Mutating a minibinder against a Bacillales DUF2935 protein

The target was a DUF2935 domain-containing protein from Bacillales, and the sequence used may represent just one domain.

Target sequence: MLFAYGPYQDLRTLDEMRFWKQQEEEHIDVIKELVKDLEPQFVEALDAWKESFTLVLNRITRDIETYIRMNGKSTPAMHQHVMEMARFSLEQSERFLQFLHQMRTTSKAIKGKPTLLTVIDHIARESEYFIGVLQVLKQ

Its site was a mostly helical surface where aromatic and aliphatic side chains lay among charged and polar ones. The binder, 71 residues long, met it mainly through its second helix, with further contacts from the first helix and the connecting loop.

Starting binder: DIKKLYKLLRILKLKKRFKKLIAKFEKLAKSDDEDSEWEVFELGLEITDLAIKLFELEDEDEEIEEEEEEE

Backbone model:
Amino acid sequence: MLFAYGPYQDLRTLDEMRFWKQQEEEHIDVIKELVKDLEPQFVEALDAWKESFTLVLNRITRDIETYIRMNGKSTPAMHQHVMEMARFSLEQSERFLQFLHQMRTTSKAIKGKPTLLTVIDHIARESEYFIGVLQVLKQ
Amino acid sequence: DIKKLYKLLRILKLKKRFKKLIAKFEKLAKSDDEDSEWEVFELGLEITDLAIKLFELEDEDEEIEEEEEEE
Repeated sequence: MLFAYGPYQDLRTLDEMRFWKQQEEEHIDVIKELVKDLEPQFVEALDAWKESFTLVLNRITRDIETYIRMNGKSTPAMHQHVMEMARFSLEQSERFLQFLHQMRTTSKAIKGKPTLLTVIDHIARESEYFIGVLQVLKQ
Repeated sequence: DIKKLYKLLRILKLKKRFKKLIAKFEKLAKSDDEDSEWEVFELGLEITDLAIKLFELEDEDEEIEEEEEEE
């Protein structure tokens, strides 16, 4: 049963993660461009988040290339790796969401500014959507 | 006063730790180590937590320590 869907399901999971991790990485740049007077401590934190997303995105990309080289055949070891990457990606997005909520209520550059709050909330909802999709796929 | 001095020293100590965490983060992120993504992520969480703490602490101090810029 598992192997009837495994080769293509794992590639689908990787491809979904690649798309959303790229979006989360790009959202860092959006925040930095919109909030020009963001406090330096939060800029440093956003830079760290962006680098963390970049590393994961690069790893996912390499995994997809490996998967394709193996003619799309998933082994139990590859499937386990994909599930571990999914668990990591899920926790990363959940913690990023917590950071966005903390920053929006703490930063003077963002707090109380409806347009900026709306953009941060949109970004948060996209990460929430990804979390929901990934929770289903990693089942 | 002494209480103000101790608070300023604490802020400076936390800023030094913040810079050290960032340097450690960047060194690990550039390393050749496989599977470093978890360690980089965990350092990033520490940087995030400290960023919030530093902002909150400096915000309290800013109300006390605004100084006019000299000529």

All structures and outcomes here were computed, so they are a model's predictions of binding rather than measurements. Each step mutated the parent, meaning the best design up to then, and was compared with it. Mutated positions are always the binder's.

1. The first mutation was D to S at position 35, a loop residue that formed a salt bridge with target R59. It was predicted to impair binding. Serine found no stable partner, and binder E37 and I47 lost some packing. The missing charge pair was the likely cause.

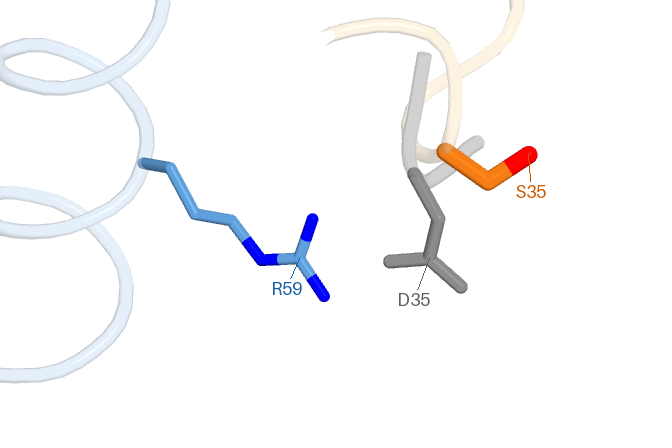
D to S at position 35 near target R59, with the old side chain gray, the new one orange and target residues blue, as in all the close-ups. These views use one predicted model apiece and draw its polar contacts as dashes; some don't hold up in repeat predictions, and the text doesn't count them.

2. This step combined F to V at position 25, V to M at position 40 and I to M at position 47. F25 had rested on target A48 and E51, V40 on target S52 and L55, and I47 on target A48. The set was computed to be highly unfavorable. The model could not place the binder reliably, and no single mutation could be blamed from this step.

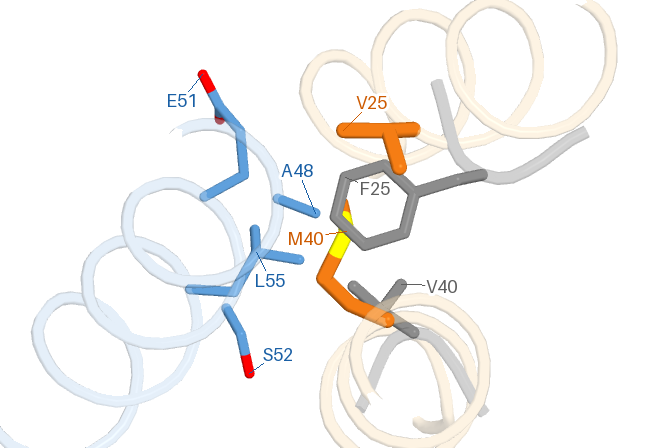
V to M at position 40 and F to V at position 25, with target A48, E51, S52 and L55.

3. I to M at position 47 was then made alone, altering the side chain against target A48. By the score it was far inferior, with no dependable docking. This mutation could thus have accounted for step 2 by itself. Perhaps a compact, branched side chain fitted better than a long, flexible one, but so modest a contact did not explain so large a loss.

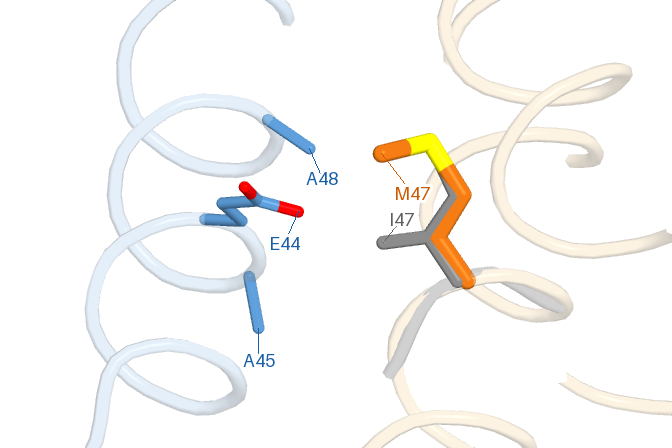
I to M at position 47, with target E44, A45 and A48.

4. Next came W to F at position 38, L to V at position 45 and F to H at position 55. On the target, W38 had touched F88 and E91, L45 had touched W49 and R95, and F55 had lain against E39, F42, T106 and K108. Predicted binding was about the same, and the parent was retained. Binder F38 now met target M85 and F88, while V45 kept only R95. The histidine left target K108 but hydrogen-bonded to Q41 and the T106 backbone. Gains and losses may have cancelled.

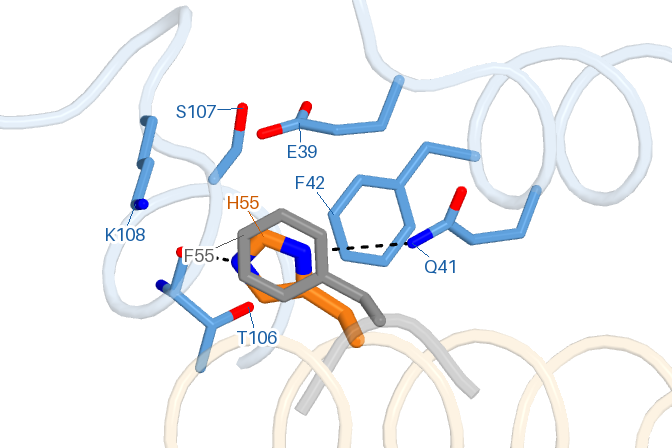
F to H at position 55, with target E39, Q41, F42, T106, S107 and K108.

5. D to E at position 59 lengthened an acid that was paired with target K108. The score showed no real difference, so aspartate stayed. Glutamate preserved the salt bridge and added packing against the lysine, whose flexibility probably accommodated either length.

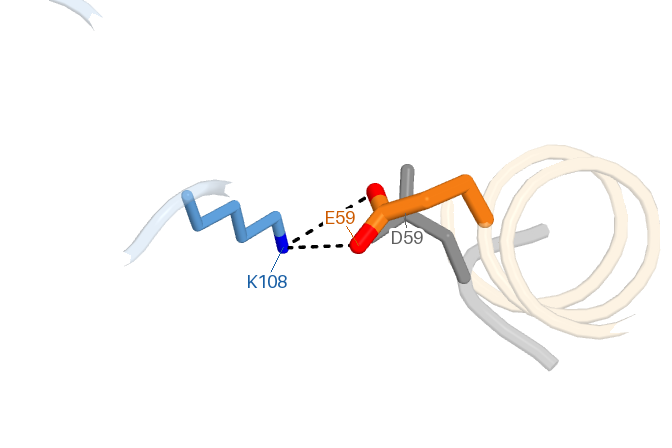
D to E at position 59, with target K108.

6. The mutations here were E to K at position 37, F to L at position 41 and E to D at position 62. E37 had packed against target L55, V56, R59 and F88, and formed a salt bridge with R59. F41 had sat among target W49, F88, E91, Q92 and R95, whereas E62 only grazed target K108. Together they were predicted to impair binding severely, leaving no convincing complex. A lysine facing an arginine could be repulsive, although the charge reversal was never tested alone.

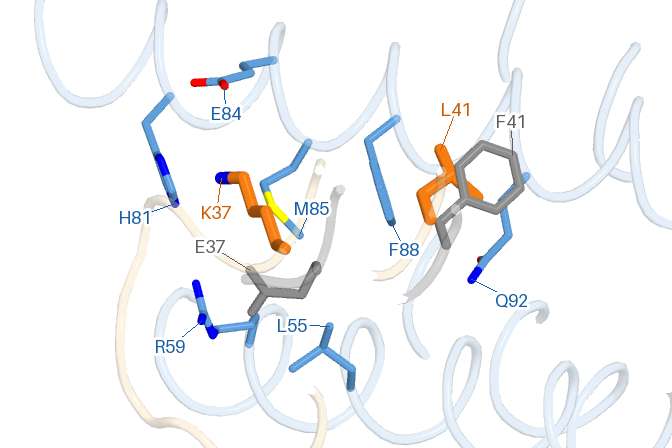
E to K at position 37 and F to L at position 41, with target L55, R59, H81, E84, M85, F88 and Q92.

7. F to L at position 41, on its own, removed the ring lying between target W49, F88 and their polar neighbours. This was computed to be strongly unfavorable, and the binder had no reliable placement. Leucine is hydrophobic too, so the pocket probably needed the size and flat face of an aromatic ring. That loss would have sufficed to explain step 6.

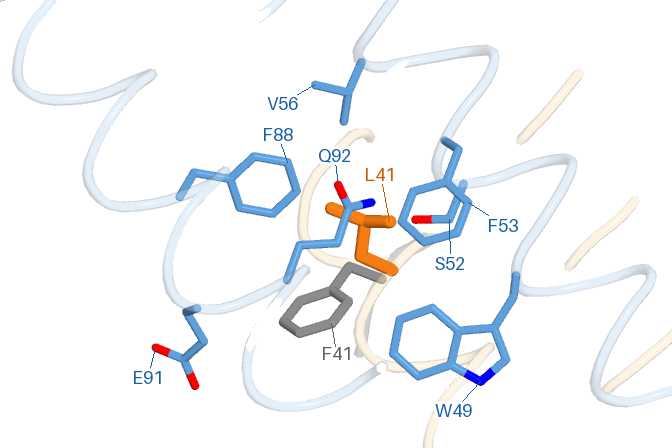
F to L at position 41, overlaid on the parent's pose, with target W49, S52, F53, V56, F88, E91 and Q92.

8. A to F at position 51 put a ring where a methyl group had touched target Q41. The variant was far inferior by the score and yielded no trustworthy pose. The helix probably ran too close to the target here to admit such bulk.

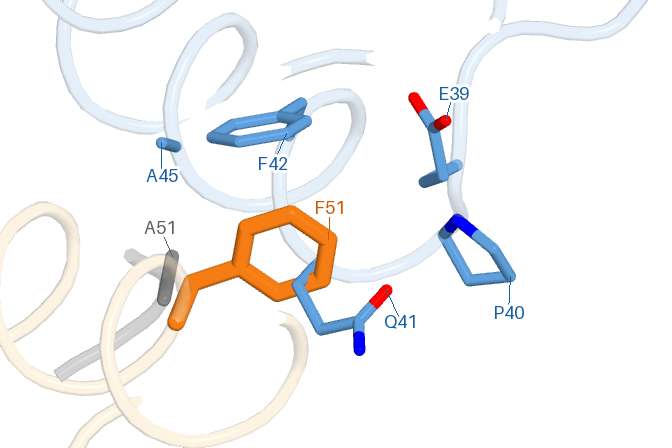
A to F at position 51, overlaid on the parent's pose, with target E39, P40, Q41, F42 and A45.

9. F to Q at position 55 replaced the ring against target E39, F42, T106 and K108. It was predicted to improve binding greatly, and this design became the parent. Glutamine retained E39, F42 and T106, released K108 and hydrogen-bonded to target Q41. Nearby, binder A51 reached target F42, and binder I47 shifted from target A48 to A45. A slimmer side chain may have let the helix settle at this partly polar edge. The hydrogen bond was unlikely to be the whole reason, since histidine had also bonded to Q41 in step 4 without a net gain.

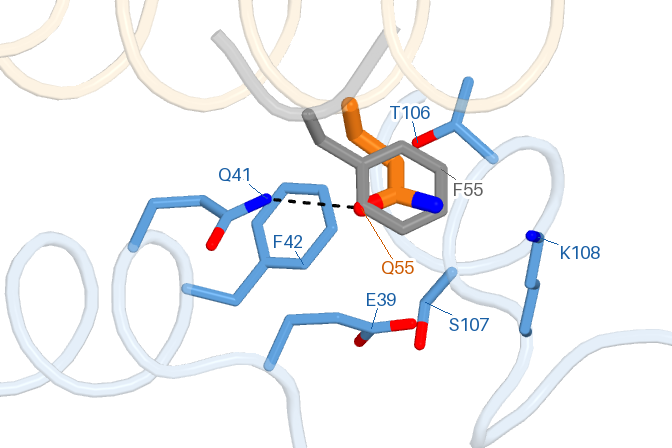
F to Q at position 55, with target E39, Q41, F42, T106, S107 and K108.

10. This step brought together L to E at position 45, I to Y at position 47 and L to M at position 54. L45 had covered target W49 and R95, I47 had met target A45, and L54 had only brushed target Q41. The combination was computed to be very unfavorable, and the docking became uncertain. A charge beside the tryptophan or crowding by tyrosine might have been responsible, but the effects could not be separated.

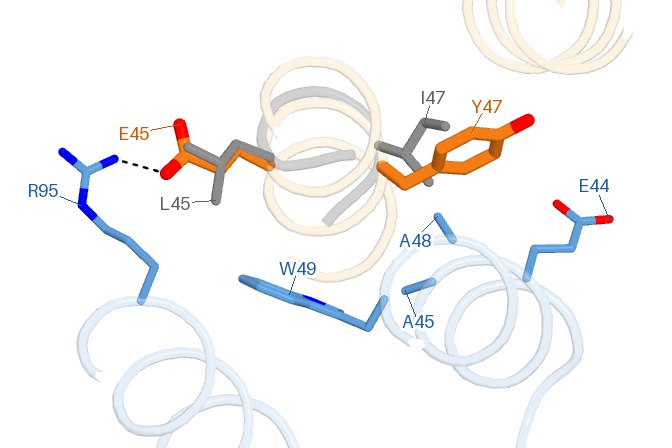
I to Y at position 47 and L to E at position 45, with target E44, A45, A48, W49 and R95.

11. F to Y at position 41 added a hydroxyl to the ring packed against target W49, F88, E91, Q92 and R95. The result was inferior by the score. Tyrosine kept all those neighbours and even hydrogen-bonded to E91, so the contacts did not explain the drop. Possibly the bond failed to repay the cost of stripping water from the hydroxyl.

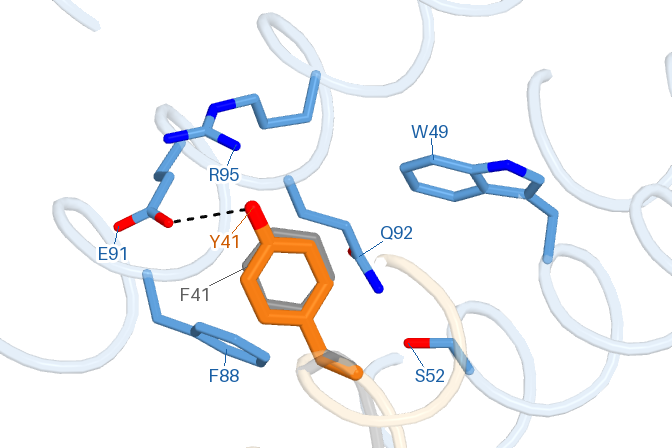
F to Y at position 41, with target W49, S52, F88, E91, Q92 and R95.

12. G to A at position 44 was combined with Q to V at position 55 and D to N at position 59. G44 had scarcely reached target A48, and Q55 had packed on target E39, F42 and T106 while bonding to Q41. In this parent, D59 was paired with target K111. The set was predicted to improve binding and was carried forward as the new parent. Binder A44 packed against target A48 and W49, and V55 kept the glutamine's neighbours, with packing replacing the bond to Q41. N59 hydrogen-bonded to the target's T106 backbone and leaned on K108, while binder E34 gained a salt bridge to target R62. Alanine may have filled a small gap and steadied the helix, though credit belonged only to the set.

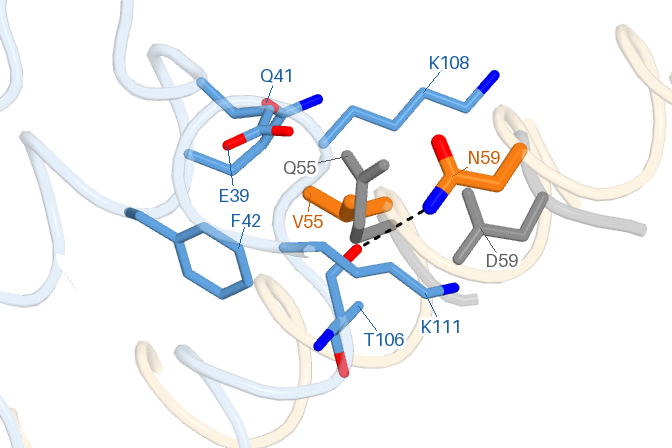
Q to V at position 55 and D to N at position 59, with target E39, Q41, F42, T106, K108 and K111.

13. L to V at position 45 shortened the side chain over target W49 and R95. The computed effect was neutral, and leucine was kept. Valine still reached both residues, suggesting that either aliphatic side chain could cover this patch.

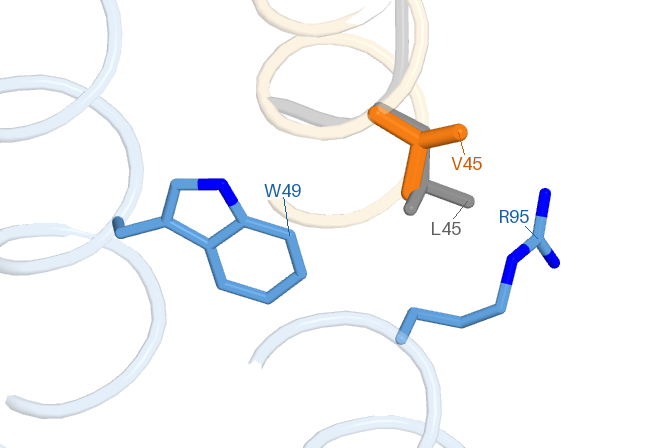
L to V at position 45, with target W49 and R95.

14. The next set was A to Y at position 44, A to K at position 51 and V to P at position 55. A44 had contacted target A48 and W49, A51 target Q41 and F42, and V55 target E39, Q41, F42 and T106. Binding was predicted to be badly impaired, with no credible pose. Both alanine replacements added bulk at close approaches, and proline tends to disrupt a helix, so any of them could have contributed.

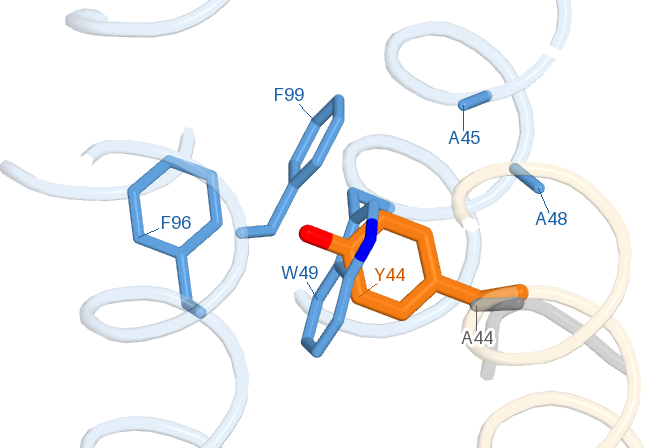
A to Y at position 44, overlaid on the parent's pose, with target A45, A48, W49, F96 and F99.

15. A to M at position 51 extended the side chain facing target Q41 and F42. It proved far inferior by the score, and the model settled on no reliable complex. With flexible methionine faring like rigid phenylalanine, lack of room was the simplest interpretation.

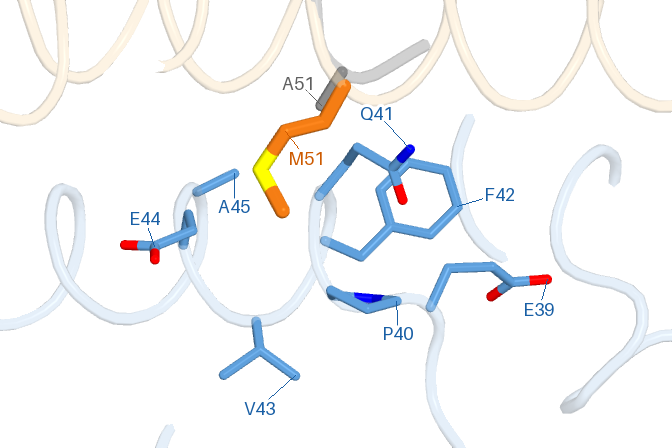
A to M at position 51, overlaid on the parent's pose, with target E39, P40, Q41, F42, V43, E44 and A45.

16. I to V at position 52 trimmed a residue touching target F42 and Q102. Predicted binding was essentially unchanged, and the parent stood. Valine held both contacts, so the extra carbon apparently added little.

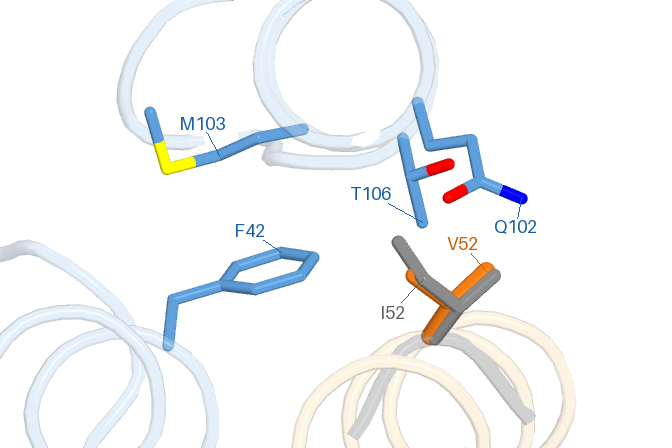
I to V at position 52, with target F42, Q102, M103 and T106.

The best design overall came from step 12. It differed from the start by G to A at position 44, F to V at position 55 and D to N at position 59. It was far superior to the start by the score, and its interface was modelled with confidence.

Final binder: DIKKLYKLLRILKLKKRFKKLIAKFEKLAKSDDEDSEWEVFELALEITDLAIKLVELENEDEEIEEEEEEE

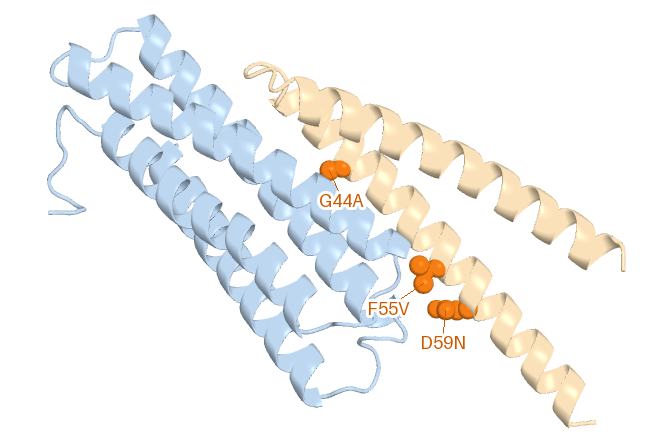
The whole final complex, with the target pale blue, the binder pale orange and side chains that differ from the start as orange spheres.

The predictions favored a closely seated second helix, anchored by phenylalanine at binder position 41 between target W49 and F88. They favored alanine at 51, isoleucine at 47 and, as part of a set, alanine at 44. Positions 45 and 52 accepted valine as well as their larger aliphatic residues. At 55, glutamine was preferred to phenylalanine, and valine served well alongside A44 and N59.

Around this core, the favored design kept acidic binder residues E34, D35 and E37 facing target R59 and R62, although only D35 was tested alone. Binder T48 hydrogen-bonded to target W49, and binder F18, I22, F25 and A29 packed along the target from Q41 to E51, but none of these was probed individually. The predictions argued against bulk at 51, methionine at 47, leucine or tyrosine at 41, and giving up the acid at 35.